# Redesigning an antibody Fv against YbgC

The target was the acyl-CoA thioester hydrolase YbgC from Shigella flexneri.

Target sequence: MNTTLFRWPVRVYYEDTDAGGVVYHASYVAFYERARTEMLRHHHFSQQALMAERVAFVVRKMTVEYYAPARLDDMLEIQTEITSMRGTSLVFTQRIVNAENTLLNEAEVLVVCVDPLKMKPRALPKSIVAEFKQ

Starting Fv, numbered sequentially along each chain: VH: EVQLVESGAEVKKPGSSVKVSCKASGYTFSTGVIHWVRQAPGQGLEWMGGIIPGVGATYYAQKFQGRVTITADESTSTAYMELSSLRSEDTAVYYCARTRSWFYSKFDVWGQGTTVTVSS VL: QSALTQPASVSGSLGQSVTISCTGTSSNIGGYYAVSWYQQHPGKAPNLMIYEDDRSSGVSNRFSGSKSGNTASLTISGLQAEDEADYYCSSRASIRTWVFGGGTKLTVL

Computed backbone of the complex, before any changes:
């Protein structure tokens, strides 16, 4: 019942790289976050909509595999899916490929749904469950 | 359609090696993961290892470490599993199976299985 | 034998419901590693039925998956003769390894 793999393009800029033009390891984490944000927006869960429901997602754990470097001016595709839903949490599986379709990076991201006013775990909203479980 | 088609049955003597092939079609071979799973007669499924073809990264179950080699040829979209120093206990059906990524534990496509018989 | 424990067999009559358990540890099923369920008829390759609580395409809504603590469960309602098969759970054993449960033979009476 999960939806189609979500794809998000990212151009590698100077700000993403070290002095040698190779993407810095922490920049991949930011690319993954942008892609998750845009996946949620695509399904009509903008940051404003989430705040109106007292919903925020915080990363609890992230496992990243670095297979090959991305370089300055590469056009990357960040691929994102939700691969597990449990009471208060989501697991995202994400991958980064380049224009030659070479796998550069993979991540498994555990996020917890919290009430942003209390910063305490809360149940996933029924609207989110319905959207991604259908 | 994603498909995995395996090589034909093999009869082998103890101490020899076998190499089973798994030809993939219908998806991007280099970025998926091909796993090998075996099943001895009357027994359960046993994960042996897997490969990410485009990267060449391989991982093996501890039981098979040192005896199994998994490889891939991107030009033919074919993965291979070679098991050495064969024993009668290695008589089994050998399946290849796919996950779309390493972290996504969903073997959604299976080969038809290759029967390997080890006998003297 | 594996990190995932299943009963060796279960049985039920036509039209009844049965539940097959798969018990792991806090580091796999009890943590955040997903559980999947496979059906295997004699002489055939395994077939993906359930990933977590999501049914694979074409799988009857008589099949459902759930999890509580370290135990995942596959429930088959309205048993039919065709449901007689072997059932396996699977999960990751570590970041880089997978494991199957020992399998459960379902007999439909």
């Amino acid at each position: 019942m999960n939806t189609t793999l979500f794809r998000w393009p990212v151009r590698v800029y100077y700000e993403d790289t070290d002095a040698g033009g190779v993407v810095y390891h922490a920049s991949y984490v930011a690319f993954y976050e942008r892609a998750r944000t845009e996946m949620l927006r695509h399904h009509h869960f903008s940051q404003q909509a989430l705040m109106a429901e007292r919903v925020a997602f915080v990363v609890r754990k992230m496992t990243v595999e670095y297979y090959a470097p991305a370089r300055l001016d590469d056009m990357l595709e960040i691929q994102t899916e939700i691969t597990s839903m449990r009471g208060t949490s989501l697991v995202f599986t994400q991958r980064i490929v380049n224009a030659e379709n070479t796998l550069l990076n993979e991540a498994e991201v555990l996020v917890v749904c919290v009430d942003p006013l209390k910063m305490k775990p809360r149940a996933l909203p029924k609207s989110i469950v319905a959207e991604f479980k259908q | 359609e994603v498909q995995l088609v395996e090589s034909g049955a093999e009869v082998k003597k103890p101490g020899s090696s076998v190499k089973v092939s798994c030809k993939a079609s219908g998806y991007t071979f280099s970025t998926g993961v091909i796993h090998w799973v075996r099943q001895a007669p009357g027994q359960g499924l046993e994960w042996m290892g897997g490969i990410i073809p485009g990267v060449g990264a391989t991982y093996y179950a501890q039981k098979f470490q040192g005896r199994v080699t998994i490889t891939a040829d991107e030009s033919t979209s074919t993965a291979y599993m070679e098991l050495s120093s064969l024993r009668s206990e290695d008589t089994a059906v050998y399946y290849c199976a796919r996950t779309r990524s390493w972290f996504y534990s969903k073997f959604d496509v299976w080969g038809q299985g290759t029967t390997v018989t080890v006998s003297s | 034998q594996s990190a995932l424990t299943q009963p060796a067999s279960v049985s039920g009559s036509l039209g009844q419901s049965v539940t097959i358990s798969c018990t792991g540890t806090s580091s796999n099923i009890g943590g955040y590693y997903a559980v999947s369920w496979y059906q295997q008829h004699p002489g055939k390759a395994p077939n993906l039925m359930i990933y977590e609580d999501d049914r694979s395409s074409g799988v009857s809504n008589r099949f459902s998956g759930s999890k509580s603590g370290n135990t995942a469960s596959l429930t088959i309602s309205g048993l039919q003769a065709e449901d007689e098969a072997d059932y396996y759970c699977s999960s990751r054993a570590s970041i880089r390894t997978w494991v199957f449960g020992g399998g459960t033979k379902l007999t439909v009476l």

Every structure and binding outcome described here was predicted by computation, and none was measured.

## 1. Heavy-chain T31→N and light-chain G31→D

Together, heavy-chain T31→N and light-chain G31→D left predicted binding about the same. In CDR-H1, threonine had made a backbone hydrogen bond to target R95. Asparagine kept it, added hydrogen bonds to target N101 and lay against the loop from N101 to L103. In CDR-L1, aspartate preserved glycine's backbone bond to target R86.

Losses elsewhere, including the packing of heavy-chain Y104 on target T83 and light-chain Y32 on target L110, may have offset the gains. The starting Fv remained the parent.

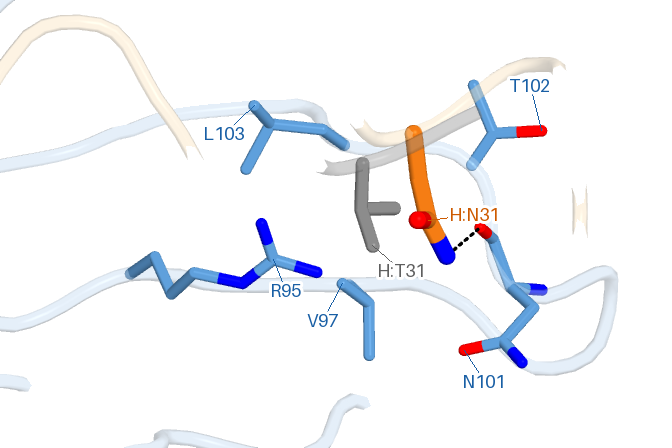
Heavy-chain T31→N near target R95, N101, T102 and L103, with the old side chain gray, the new one orange and target residues blue. Throughout, dashed lines are the polar contacts of just the one model drawn; the description keeps to bonds found in a majority of the models.

## 2. Heavy-chain T31→N

Alone, heavy-chain T31→N was probably disfavored by the calculation. The complex could not be modelled reliably, so the fate of the backbone bond to target R95 was unknown. An amide can both donate and accept hydrogen bonds, but supplying one here did not appear sufficient. The change was not kept.

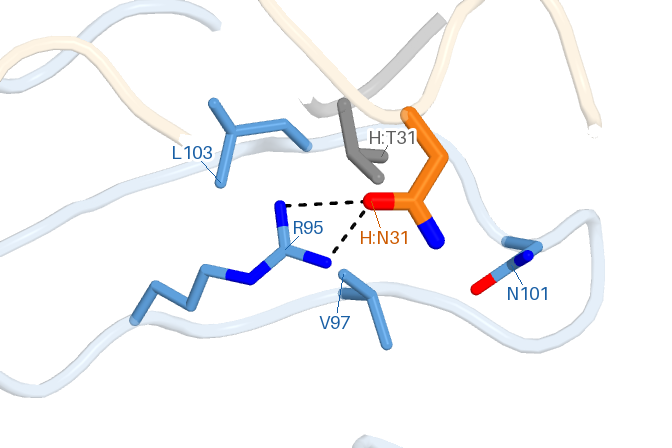
Heavy-chain T31→N with target R95, V97, N101 and L103.

## 3. Light-chain D53→Y

Light-chain D53→Y was predicted to weaken binding. This CDR-L2 aspartate had formed a salt bridge with target K133, which a bulky, neutral tyrosine could not reproduce. Loss of the charge pair was a plausible cause, although the new pose was too uncertain to confirm it. The parent kept its aspartate.

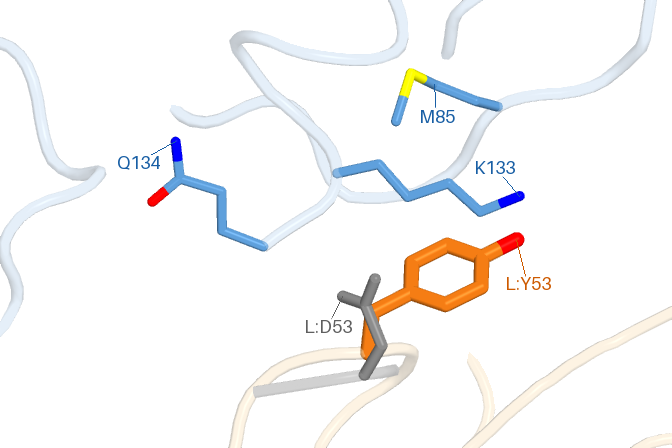
Light-chain D53→Y near target M85, K133 and Q134, with the old binder laid onto the new pose.

## 4. Light-chain G31→D

By itself, light-chain G31→D was computed to be roughly neutral. Glycine's backbone bond to target R86 gave way to a glancing contact, and light-chain E52 lost its salt bridge to the same arginine. An extra acid near a target base thus produced no new charge pair. The contacts did not explain why these losses cost so little, and the parent stood.

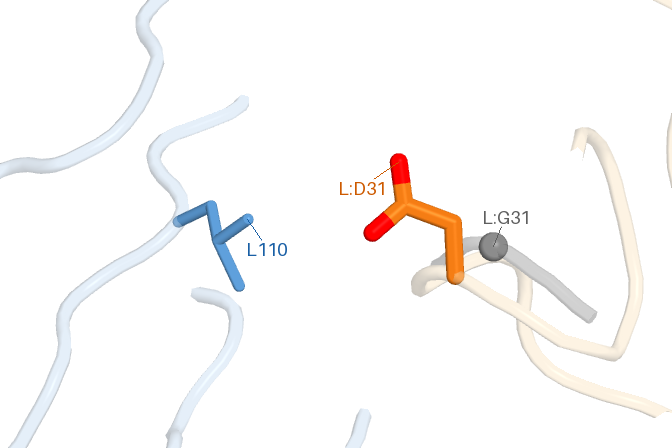
Light-chain G31→D with target L110.

## 5. Heavy-chain T31→Q

With heavy-chain T31→Q, the Fv was predicted to bind more weakly. No dependable structure emerged to compare with threonine's backbone bond to target R95. Glutamine is longer and more flexible than threonine, and this result, alongside design 2, suggested that an amide introduced alone suited the site poorly. The change was dropped.

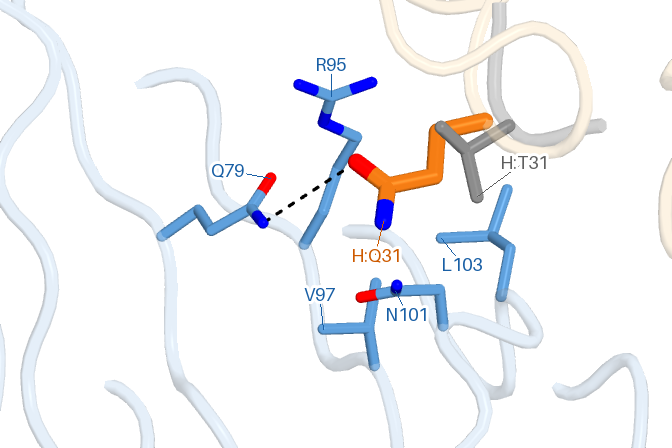
Heavy-chain T31→Q among target Q79, R95, V97, N101 and L103.

## 6. Heavy-chain T31→N and light-chain I95→G

Pairing heavy-chain T31→N with light-chain I95→G made no appreciable difference to predicted binding. Where threonine had offered a backbone bond to target R95, asparagine hydrogen-bonded to both R95 and N101. Heavy-chain T28 and S30 also gained bonds to target N101 and T102, respectively.

In CDR-L3, glycine gave up isoleucine's packing against target T63, while light-chain G31 and Y51 lost their bonds to target R86 and T83. Gains on one chain may have balanced losses on the other. Neither change was carried forward.

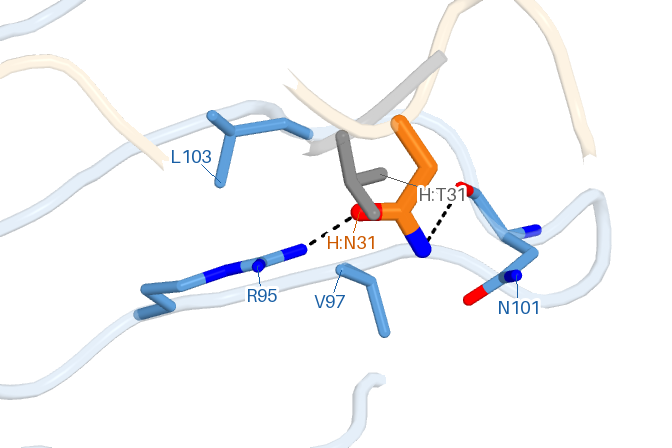
Heavy-chain T31→N beside target R95, V97, N101 and L103.

## 7. Heavy-chain T31→N and G32→S

The adjacent heavy-chain changes T31→N and G32→S were predicted to strengthen binding. Asparagine retained the backbone bond to target R95, added bonds to the backbone of target N101 and L103, and rested against L103. Serine, like the glycine before it, only grazed target R95.

Serine is less flexible than glycine and may have steadied CDR-H1 so that the amide could engage the target loop. However, serine was never tested alone, so the credit belonged to the pair. This design became the parent.

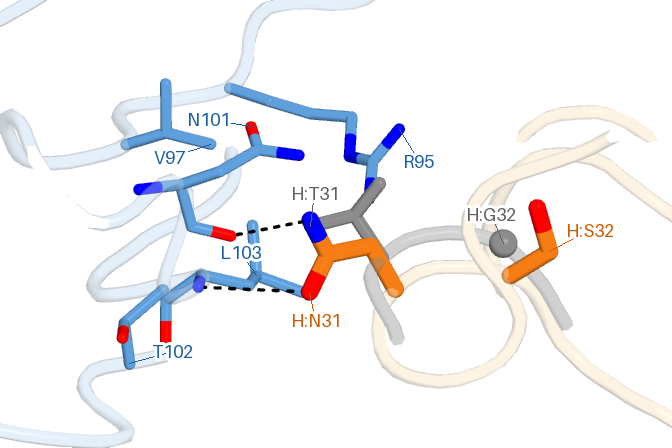
Heavy-chain T31→N and G32→S with target R95, V97, N101, T102 and L103.

## 8. Heavy-chain V55→F and S101→K

Heavy-chain V55→F with S101→K was strongly disfavored by the calculation. In the parent, the CDR-H2 valine lay against target Y67, and the CDR-H3 serine sat at the edge of contact with target T93, R95 and E106. Both replacements added bulk, and lysine could have brought a positive charge close to R95. Crowding or repulsion was plausible, but without a trustworthy pose or separate tests, neither change could be singled out. Both were discarded.

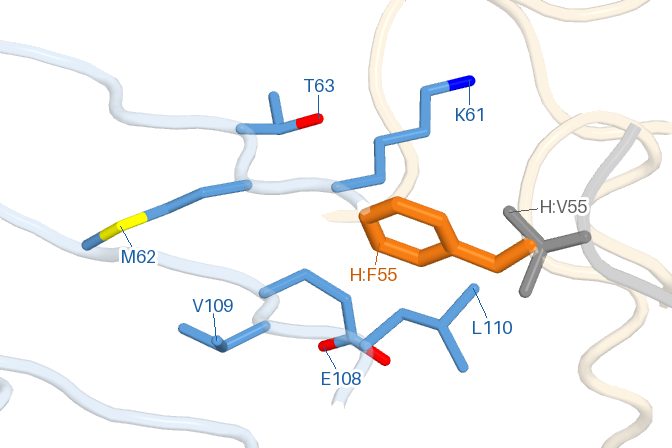
Heavy-chain V55→F near target K61, T63, E108 and L110, with the old binder superimposed on the new pose.

## 9. Heavy-chain W102→L

Heavy-chain W102→L, in CDR-H3, was predicted to boost binding. Tryptophan had only skimmed target Y67 and E106, whereas leucine packed against target E65. The smaller, branched side chain probably fitted this strand surface more closely, perhaps using the nonpolar stem of the glutamate. The gain came despite the loss of a hydrogen bond between heavy-chain Y104 and target E81. Leucine was carried into the new parent.

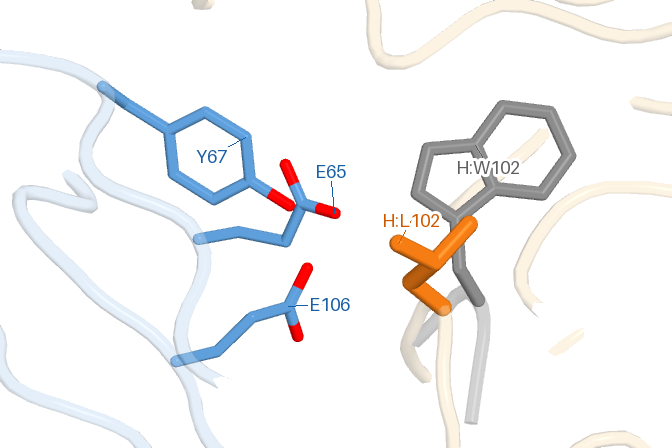
Heavy-chain W102→L with target E65, Y67 and E106.

## 10. Light-chain G31→D and I95→G

Carrying light-chain G31→D and I95→G, the Fv was predicted to bind more tightly. Aspartate maintained the backbone bond to target R86, while glycine lost isoleucine's contact with target T63 and found no stable replacement.

The new hydrogen bonds lay elsewhere: from the backbone of heavy-chain L102 to target E106, from light-chain Y32 to target E108, and from light-chain D54 to the backbone of target M1. The pair may have let the Fv settle differently. Each change had appeared earlier in neutral designs, so the benefit seemed to depend on their combination or on the altered heavy chain. Both entered the parent.

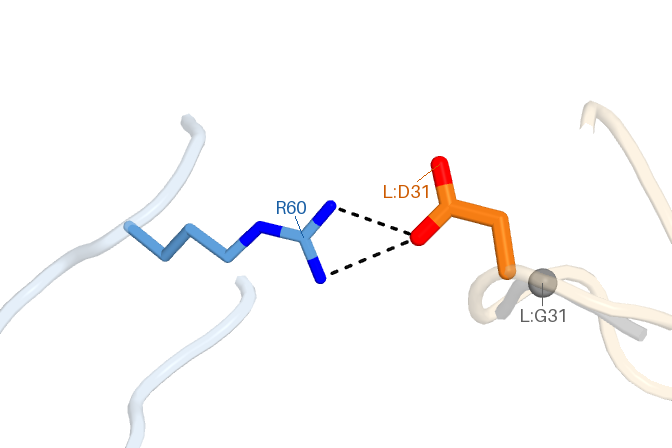
Light-chain G31→D with target R60.

## 11. Light-chain D54→F

Light-chain D54→F was computed to be unfavorable. The CDR-L2 aspartate had touched target M1 and hydrogen-bonded to the backbone of M1 and N2. Phenylalanine instead lay against the target's other end, at F132, K133 and Q134. Although further contacts appeared, including a bond from heavy-chain Y104 to target E81, they apparently did not make up for the polar hold on the N-terminus. The parent was retained.

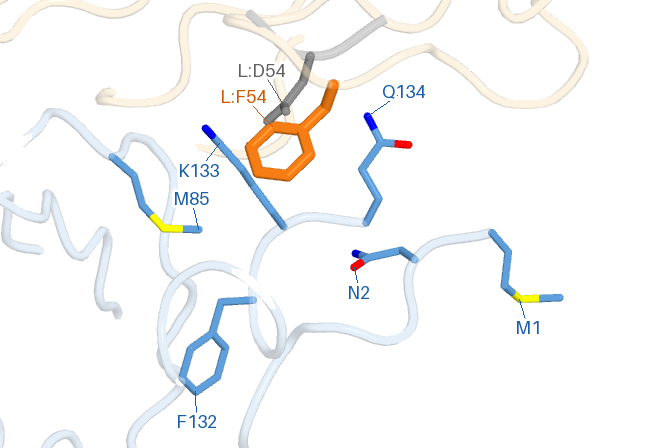
Light-chain D54→F with target M1, N2, F132, K133 and Q134.

## 12. Heavy-chain S101→Y and light-chain Y33→H

Heavy-chain S101→Y and light-chain Y33→H were together predicted to diminish binding sharply. Serine had packed against target R95, and the CDR-L1 tyrosine had made a backbone bond to target R86. The altered Fv could not be placed with confidence. As in design 8, a large residue at heavy-chain position 101 accompanied a large loss, suggesting limited room, though a second change clouded both cases. Neither change was kept.

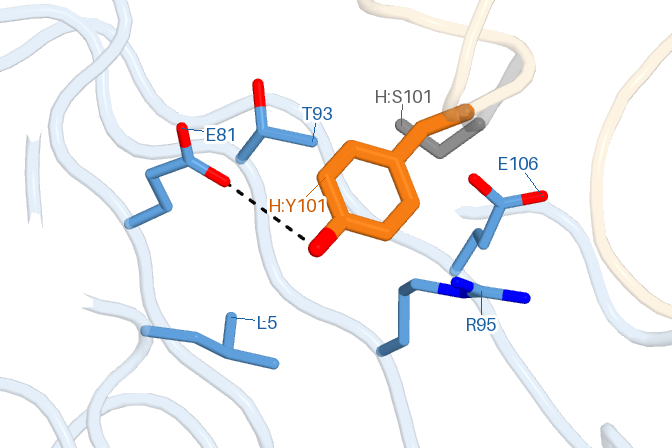
Heavy-chain S101→Y among target L5, E81, T93, R95 and E106.

## 13. Heavy-chain I52→F and R100→Y

The combination of heavy-chain I52→F and R100→Y was disfavored by the calculation. In CDR-H2, phenylalanine kept isoleucine's contact with target Y67 and also reached L103. In CDR-H3, tyrosine merely leaned on target R95, where arginine had supplied a backbone bond to R95 and a salt bridge to target E81.

Heavy-chain N31 also lost its backbone bond to target R95. These polar losses probably outweighed the added packing and the hydrogen bonds gained elsewhere, although the changes were not separated. The parent stayed as it was.

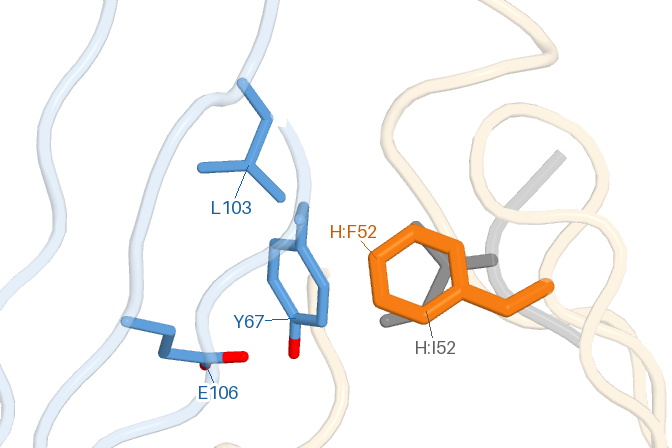
Heavy-chain I52→F with target Y67, L103 and E106.

## 14. Heavy-chain F103→N and K106→L

Heavy-chain F103→N with K106→L, both in CDR-H3, was predicted to weaken binding greatly. Phenylalanine had spread across target T63, E65, E106, A107 and E108, while lysine had scarcely reached target N2. A small, polar asparagine was unlikely to cover the same strand surface, making loss of the ring the likelier cause. This remained an inference, since the changes came together and yielded no reliable pose. Both were rejected.

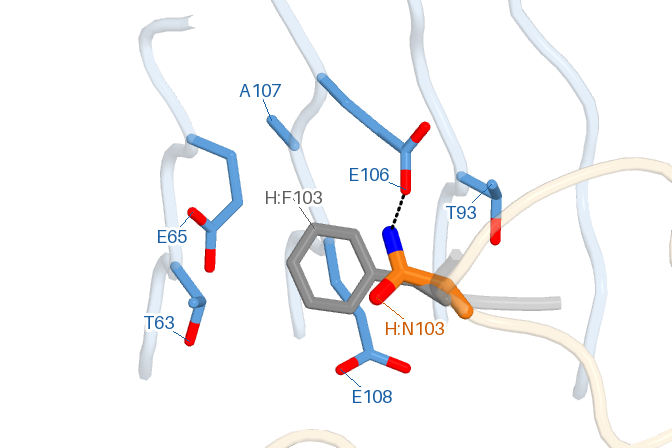
Heavy-chain F103→N with target T63, E65, E106, A107 and E108.

## The final design and what the predictions favor

Design 10 was the best overall, carrying heavy-chain T31→N, G32→S and W102→L with light-chain G31→D and I95→G. It was predicted to bind far more tightly than the starting Fv, and its interface was modelled with moderate confidence.

Final sequence: VH: EVQLVESGAEVKKPGSSVKVSCKASGYTFSNSVIHWVRQAPGQGLEWMGGIIPGVGATYYAQKFQGRVTITADESTSTAYMELSSLRSEDTAVYYCARTRSLFYSKFDVWGQGTTVTVSS VL: QSALTQPASVSGSLGQSVTISCTGTSSNIGDYYAVSWYQQHPGKAPNLMIYEDDRSSGVSNRFSGSKSGNTASLTISGLQAEDEADYYCSSRASGRTWVFGGGTKLTVL

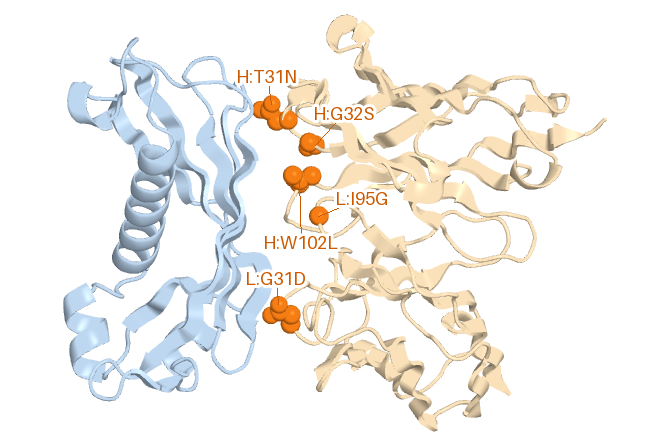
The final complex, with the target pale blue, the binder pale orange and side chains that differ from the start shown as orange spheres.

The predictions favored a CDR-H3 fitted closely to the target's strands. On the heavy chain, that meant an aromatic ring at 103, leucine rather than tryptophan at 102, a small residue at 101, and arginine at 100 to pair with target E81. Heavy-chain I52 and V55 supplied nonpolar contact with target Y67, while heavy-chain N31, accompanied by S32, bonded to target R95 and the N101 loop.

On the light chain, the favored surface was largely polar. Acids at 52 and 53 paired with target R86 and K133, aspartate at 54 held the target's N-terminal backbone, and arginines at 92 and 96 met target E108 and E65. Light-chain Y32 lay across target K61, E108 and L110, flanked by backbone bonds to target R86. Light-chain D31 and G95 were favored as a pair.

The calculations argued against trading charged anchors for aromatic rings and, less directly, against enlarging heavy-chain S101 or removing the ring of heavy-chain F103. Extra contacts alone did not ensure tighter predicted binding, and changes that were neutral in one parent were worth retesting in another.